The target is a PPM-type phosphatase domain-containing protein from Acidobacteriota, possibly just one domain of it. The site is mostly loops, with a hydrophobic patch, and nearby helices contribute charged residues.

Target sequence: MQLPFPRKKKSLAPAAPQPAPIAVPRMNEAEMAAVYHGKRIGGDFYDFLRVSPHVVLFGLLDVAGRHQENQTIVSAAQKTFRTMGTELFSGDDINESNAMLELSLQLNRTIMQTAGGVRSCPAFVGAYNDLLGTVCYSNAGHTPALLRDHTGITQLPATGLPFGLFSHVTHDAPTAALEAGAALLLVSRGVTEGKCRGEEFGLERVEKALEKATLSNAEQLCGKILDSVEQFMCAPPTHNDVTALALVRLSAAKAASA

Starting binder, a nanobody: QVQLQESGGGLVQPGGSLRLSCAASGTNIRNHVMGWYRQAPGKERELVASILNPRLIHYAESVEGRFTISRDNVKNTLYLQMNSLKPEDTAMYYCRDIDKESWGQGTQVTVSS

Computed backbone of the complex, before any changes:
Amino acid sequence: MQLPFPRKKKSLAPAAPQPAPIAVPRMNEAEMAAVYHGKRIGGDFYDFLRVSPHVVLFGLLDVAGRHQENQTIVSAAQKTFRTMGTELFSGDDINESNAMLELSLQLNRTIMQTAGGVRSCPAFVGAYNDLLGTVCYSNAGHTPALLRDHTGITQLPATGLPFGLFSHVTHDAPTAALEAGAALLLVSRGVTEGKCRGEEFGLERVEKALEKATLSNAEQLCGKILDSVEQFMCAPPTHNDVTALALVRLSAAKAASA
Amino acid sequence: QVQLQESGGGLVQPGGSLRLSCAASGTNIRNHVMGWYRQAPGKERELVASILNPRLIHYAESVEGRFTISRDNVKNTLYLQMNSLKPEDTAMYYCRDIDKESWGQGTQVTVSS
Repeated sequence: MQLPFPRKKKSLAPAAPQPAPIAVPRMNEAEMAAVYHGKRIGGDFYDFLRVSPHVVLFGLLDVAGRHQENQTIVSAAQKTFRTMGTELFSGDDINESNAMLELSLQLNRTIMQTAGGVRSCPAFVGAYNDLLGTVCYSNAGHTPALLRDHTGITQLPATGLPFGLFSHVTHDAPTAALEAGAALLLVSRGVTEGKCRGEEFGLERVEKALEKATLSNAEQLCGKILDSVEQFMCAPPTHNDVTALALVRLSAAKAASA
Repeated sequence: QVQLQESGGGLVQPGGSLRLSCAASGTNIRNHVMGWYRQAPGKERELVASILNPRLIHYAESVEGRFTISRDNVKNTLYLQMNSLKPEDTAMYYCRDIDKESWGQGTQVTVSS
């Protein structure tokens, strides 16, 4: 009886937990957005979470593997991000750097436990503090973030190795100032590795696109960056998602008119 | 096309040393996360060392203090210096460009008296 009706183990496996819906928190003097273009083919994952009256967490994670294969990993990472992010950042007297380091360790542990030894997860995780006008961050082997302000563009390079490689890691959690009128831009590997005839788009072209962009609307900024790489590419991406995430701090003049 | 070619494996006595090399072509590895993995018979492949730059290097606990990963950006080559080798270090060693998700073919290291 049981043998003639074997449970289809592959089709009867419990469905992978689905990530919770992603919503961008309201902010008075800043905007965040994430945009991706094309078919979902890789494991890019982003999230936003308000953890206190003045702090919003955000992240862009590139979970290795194909979208269908990595949903369990993504769901577990989101749960850790939200649960530990809330626990670590919700007090009144928080050392943000220590909280970010612990969040990074917990994310690394989650990825190790769910992904196995050959999958890596480049990730950028940040905490925007609107009282201080700062971003405390950890860059776990992710593409450098780009900070544009009145002095030009500064790269925020990796502060550690990608998550999922080693069970114990040392990360750094520095802080960058985000002045009024400035923007922070994250792009996935699909953007920098976007290719035409063997030539990659590259971070330099992202920087040039950011130099020319208007910094008044985070979603439009993301869209223009992604349009630039898609106009460069000869064919749709085959390995990685094309994703951008932006944090824009509004200028005093722009905020007043809103 | 990324191509990774390992060399430097061989037979060595316990306590000996070997230096593995991984020559890369089709990509510049200067700013890539690179790693050395190994697979012993009957075991799963494991990461033993990884480097992004000289300040961002990590080792598995089983090899820390004995193995040193390094990169020569001029030769576009990754290295693994293995000292104080033990029989349990016997494995096929693989170079990987973690950013490009590319593997070498492997080089055998055998530690035996």

All structures and outcomes here are computed predictions, not measurements, and real binding may differ. Residues are numbered sequentially along each chain, not by an antibody scheme.

At the start, binder Leu47, Ser50 and His58 gather around target Phe166, while binder Leu47 and Ile98 rest against target Leu165. Binder Val33 meets target Pro162, and binder Leu56 lies along target Ala158, Thr159 and Gly160. CDR3 supplies the polar contacts: Arg96 hydrogen-bonds to the backbone of target Val118, the Asp99 backbone bonds to target Arg189, and Lys100 forms salt bridges with target Glu193 and Glu200.

Leucine 56 to asparagine with aspartate 99 to phenylalanine in the binder: predicted to be a much poorer binder than the starting design. The mutant cannot be placed reliably on the target, so its contacts are unknown. It makes a packing residue in CDR2 polar and puts a bulky ring where CDR3 meets target Arg189. Either change could be responsible, and neither is kept.

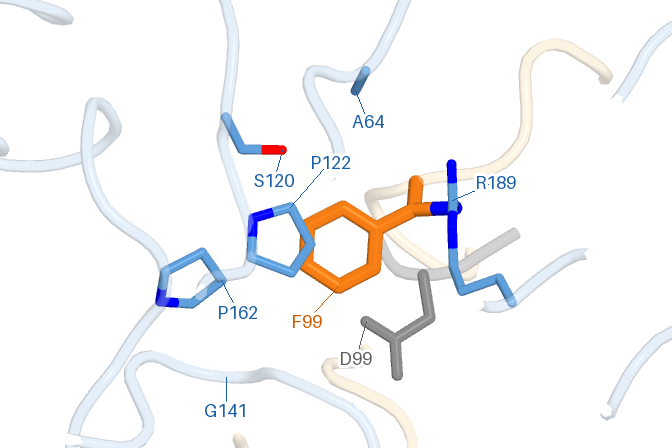
Aspartate 99 to phenylalanine, with the old side chain gray, the new one orange, and target residues including Ser120, Pro122 and Arg189 blue. These views use one predicted model apiece and draw its polar contacts as dashes; only those that persist from model to model count as bonds in the text.

The aspartate 99 to asparagine mutant is predicted to bind less tightly than the starting design. The backbone hydrogen bond to target Arg189 survives, so the contacts do not explain the loss. Removing a negative charge near that arginine may cost some attraction.

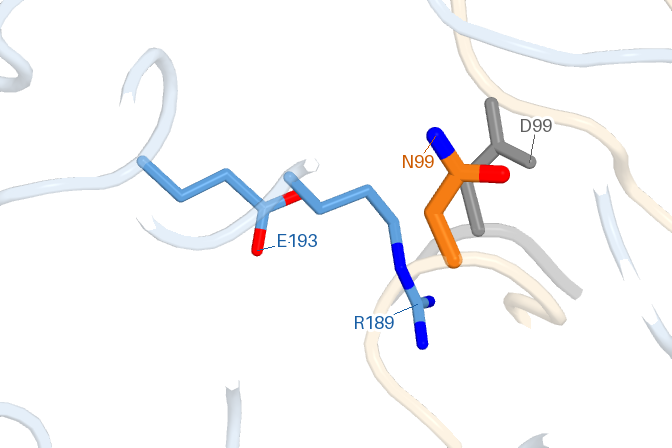
Aspartate 99 to asparagine, beside target Arg189 and Glu193.

The isoleucine 98 to lysine form of the binder is expected to grip the target far less tightly. Ile98 in CDR3 sits against target Leu165, whereas the mutant has no dependable binding arrangement. A charged, flexible side chain is probably a poor partner for that leucine.

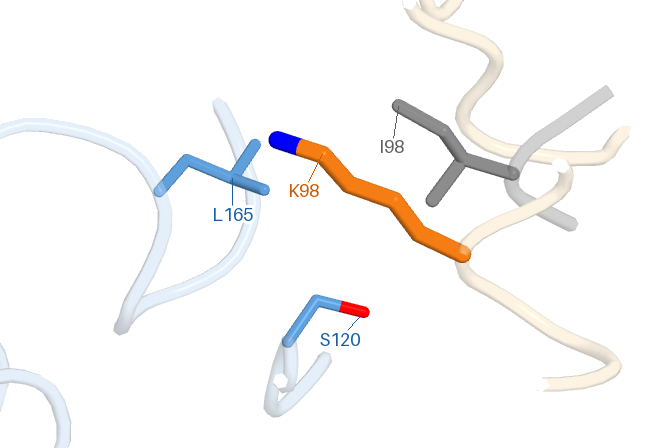
Isoleucine 98 to lysine, with target Ser120 and Leu165.

The isoleucine 98 to valine mutant is computed to bind much less strongly. Valine is still hydrophobic, but it only grazes target Ser120 and Leu165. Losing a single carbon appears to leave it short of the leucine, suggesting that reach matters here. The starting sequence remains the working design.

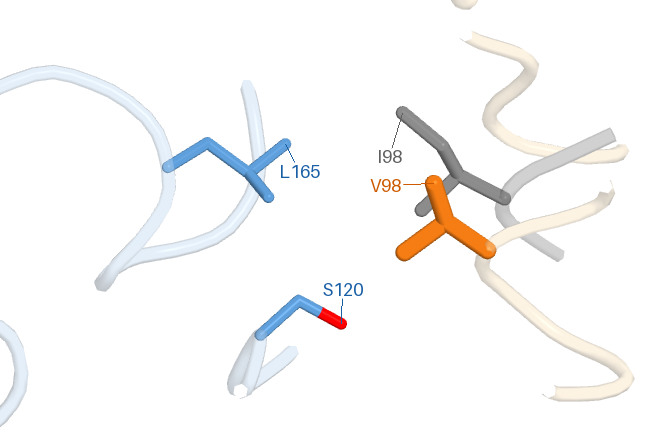
Isoleucine 98 to valine, with target Ser120 and Leu165.

Leucine 56 to isoleucine with aspartate 99 to asparagine: expected to be a better binder than the working design. Ile56 still lies along target Ala158, Thr159 and Gly160 and now reaches Leu161, while Asn99 keeps the backbone bond to target Arg189. Because the asparagine alone is unfavorable, the gain seems to come from isoleucine, whose branch near the backbone may fit this loop better. Both changes are carried forward.

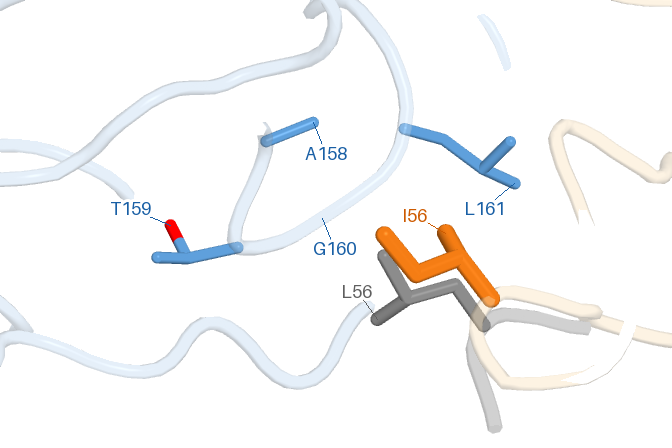
Leucine 56 to isoleucine, along target Ala158, Thr159, Gly160 and Leu161.

With serine 50 to tyrosine and arginine 96 to valine, the modelled complex holds together far less tightly than that of the working design. Tyr50 in CDR2 contacts target Leu161 and Phe166, while Val96 gives up the bond to target Val118 and meets target Phe5. The whole binder shifts. It picks up contacts through Asn31, Val33 and Arg45, but its Leu47 leaves target Leu165 and its Ile56 leaves target Ala158 and Gly160. Crowding by the ring, loss of the arginine's anchor, or both could explain this.

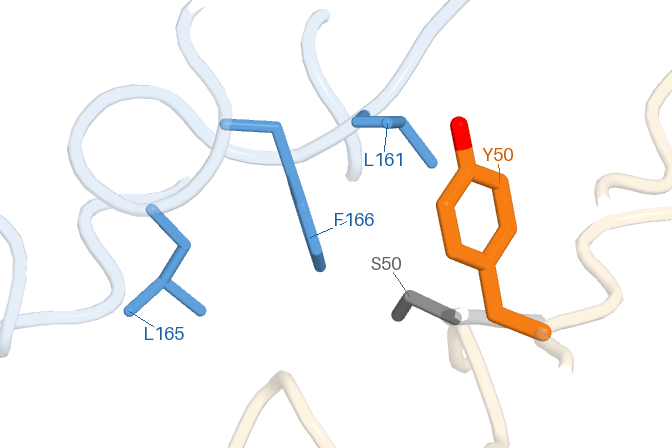
Serine 50 to tyrosine, near target Leu161, Leu165 and Phe166.

The histidine 58 to glycine form is predicted to grip the target more tightly. In the working design, this CDR2 histidine presses on target Leu161, Phe166 and Val169; glycine only brushes the first two. Reduced contact does not itself explain a gain, but removing the ring may relieve crowding or let the backbone settle against the target. Gly58 joins the working design.

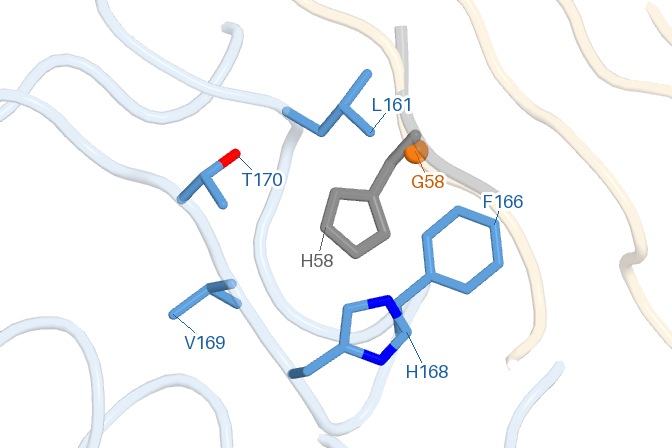
Histidine 58 to glycine, with target Leu161, Phe166, His168 and Val169.

The glycine 58 to arginine mutant is predicted to bind less strongly. Arginine restores packing with target Leu161 and Phe166 and hydrogen-bonds to the backbone of target Thr170. However, the backbone of neighboring binder Tyr59 loses its bond to target His168. This fits the idea that bulk at 58 hinders close approach, even when it adds contacts. Glycine stays.

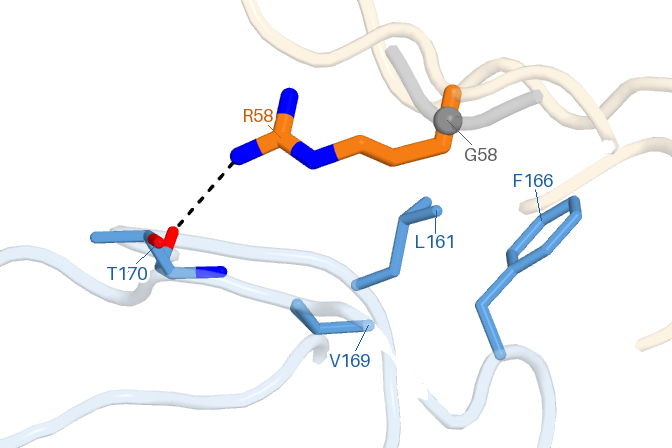
Glycine 58 to arginine, with target Leu161, Phe166, Val169 and Thr170.

Leucine 52 to tyrosine with tyrosine 59 to valine, both in CDR2: expected to be a poorer binder than the working design. Leu52 lightly touches target Gly141, Ala158, Gly160 and Leu161, whereas Tyr52 settles against Ala158 alone. Val59 preserves the backbone bond to target His168. The contacts reveal no clear cause, and the loss cannot be assigned to either change.

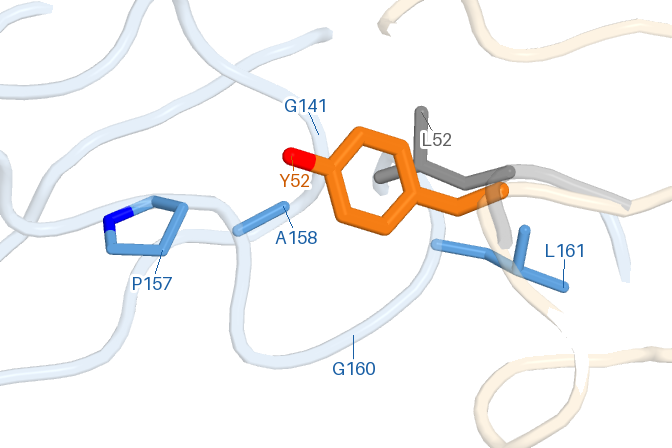
Leucine 52 to tyrosine, near target Gly141, Ala158, Gly160 and Leu161.

The mutant with leucine 52 to methionine and glycine 58 to serine is computed to bind less tightly than the working design. Met52 rests on target Gly141 and Ala158, and Ser58 on target Phe166. Meanwhile, binder Ser50 loses its own contact with Phe166, and binder Lys100 loses its salt bridge to target Glu193. Firmer local packing may come at the expense of the wider fit.

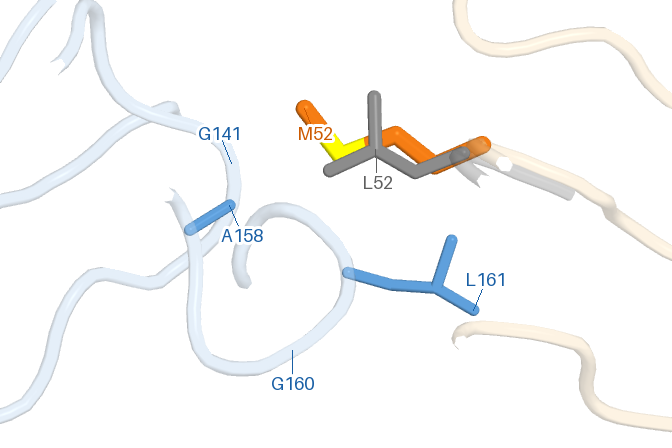
Leucine 52 to methionine, near target Gly141, Ala158, Gly160 and Leu161.

The form with leucine 52 to threonine and isoleucine 56 to asparagine is expected to grip far less tightly. Thr52 makes only glancing contacts. Asn56 hydrogen-bonds to the backbone of target Thr159 and stays against Gly160, but lets go of Ala158 and Leu161; binder Ser50 also loses target Leu161. The new bond seems a poor trade for hydrophobic packing, although asparagine 56 is again accompanied by another change.

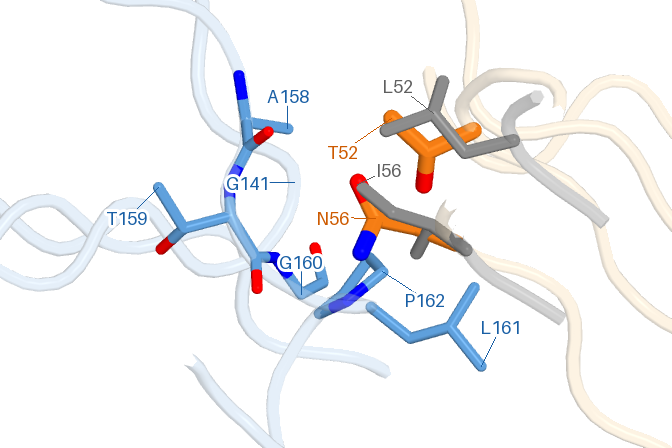
Isoleucine 56 to asparagine and leucine 52 to threonine, with target Gly141 and Ala158 through Pro162.

The isoleucine 98 to phenylalanine mutant is predicted to bind about as strongly as the working design. The ring reaches target Leu165 and Ser120, and the residue's backbone bonds to target Arg189, which also gains a salt bridge from binder Glu101. In exchange, binder Arg96 loses its bond to target Val118 and binder Lys100 its bridge to target Glu193. Gains and losses appear to cancel, and Ile98 is retained.

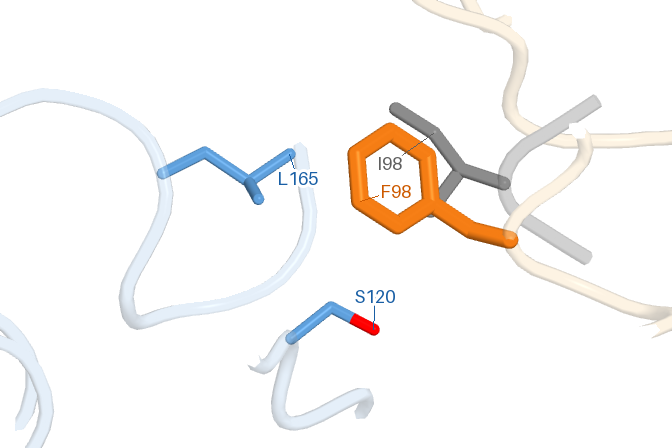
Isoleucine 98 to phenylalanine, with target Ser120 and Leu165.

Serine 50 to tyrosine with leucine 52 to isoleucine: modelled as a much poorer binder. Ser50 fits against target Leu161 and Phe166, but the mutant's placement is too uncertain to read contacts from. Tyr50 again accompanies a large loss, suggesting limited room there, though the change at 52 may contribute.

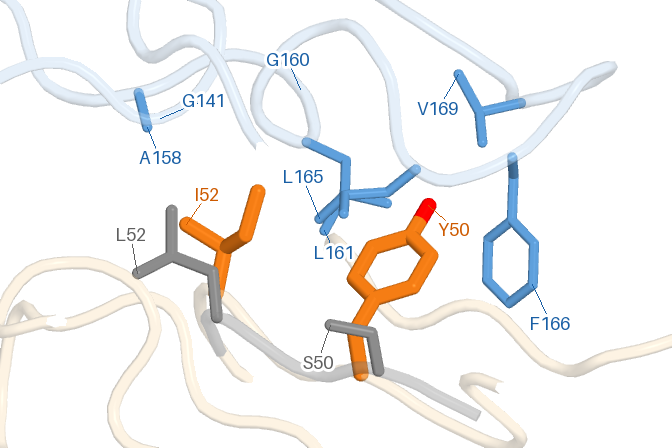
Leucine 52 to isoleucine and serine 50 to tyrosine, with target residues including Ala158, Leu161 and Phe166.

The histidine 32 to glutamate mutant is predicted to form a tighter complex than the working design. His32 in CDR1 has no consistent target contact, and Glu32 lands near target Glu193, a like charge that should repel it. Elsewhere, binder Leu52 settles onto target Gly141 and Ala158, and binder Asn99 gains a hydrogen bond to target Ser120, while binder Lys100 loses its bridge to Glu193. The benefit is probably indirect, through a small adjustment of the interface. Glu32 is carried forward.

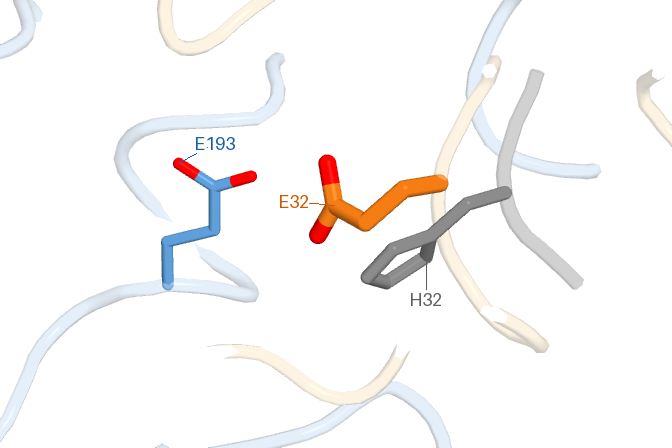
Histidine 32 to glutamate, beside target Glu193.

The form with leucine 52 to arginine and isoleucine 98 to valine is expected to grip less tightly. Arg52 merely skims target Ala158 and Leu161, giving up leucine's packing with Gly141 and Ala158. Val98 does reach target Leu165 this time. A charge on this largely nonpolar surface may be the problem, but valine's earlier result leaves both changes suspect.

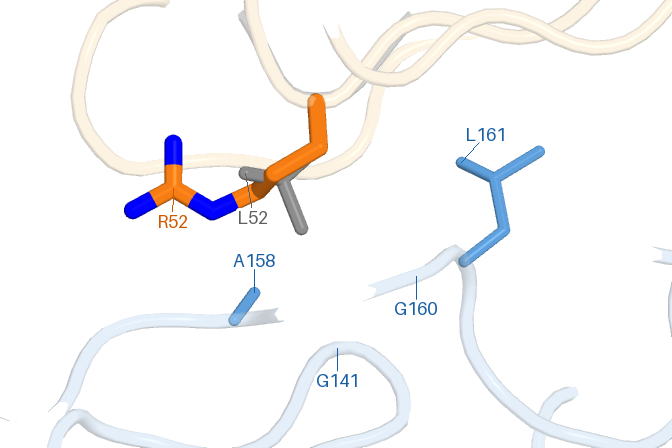
Leucine 52 to arginine, near target Gly141, Ala158, Gly160 and Leu161.

The tyrosine 59 to phenylalanine mutant is computed to bind about as strongly as the working design. The hydrogen bond to target His168 comes from the binder's backbone and persists, so the tyrosine hydroxyl appears dispensable. The working design keeps Tyr59.

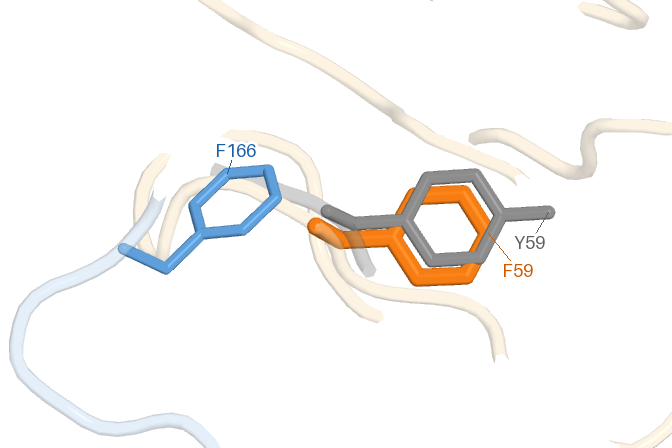
Tyrosine 59 to phenylalanine, with target Phe166.

The best design overall combines histidine 32 to glutamate, leucine 56 to isoleucine, histidine 58 to glycine and aspartate 99 to asparagine. It is predicted to bind far better than the start, with a confidently modelled interface.

Final sequence: QVQLQESGGGLVQPGGSLRLSCAASGTNIRNEVMGWYRQAPGKERELVASILNPRIIGYAESVEGRFTISRDNVKNTLYLQMNSLKPEDTAMYYCRDINKESWGQGTQVTVSS

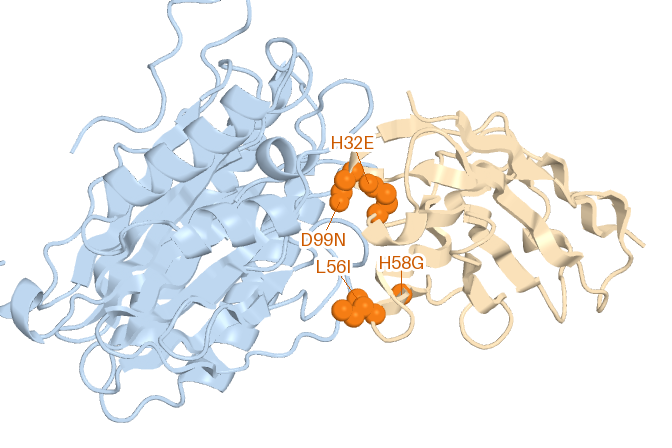
The whole final complex, with the target pale blue, the binder pale orange and the side chains that differ from the start as orange spheres.

The predictions favor a binder that covers the target loop from Ala158 to Phe166 with closely fitting, mostly hydrophobic side chains. That means isoleucine at binder position 56, leucine at 52, and isoleucine or phenylalanine at 98 to reach target Leu165, supported by binder Val33 and Leu47. Small residues are favored beside target Leu161 and Phe166: serine at 50 and glycine at 58. Position 59 bonds to target His168 through its backbone and accepts tyrosine or phenylalanine.

The favored polar contacts come largely from CDR3. Binder Arg96 bonds to target Val118, Asn99 to target Ser120 and Arg189, Lys100 to target Glu200, and Glu101 to target His67 and Arg119. Glutamate at binder position 32 is also favored, apparently indirectly, while asparagine at 99 is no gain on its own.

The predictions argue against lysine or valine at 98 and bulky residues at 58. With less certainty, because these changes come only in pairs, they also discourage tyrosine at 50, asparagine at 56, phenylalanine at 99, and replacing Leu52 or Arg96.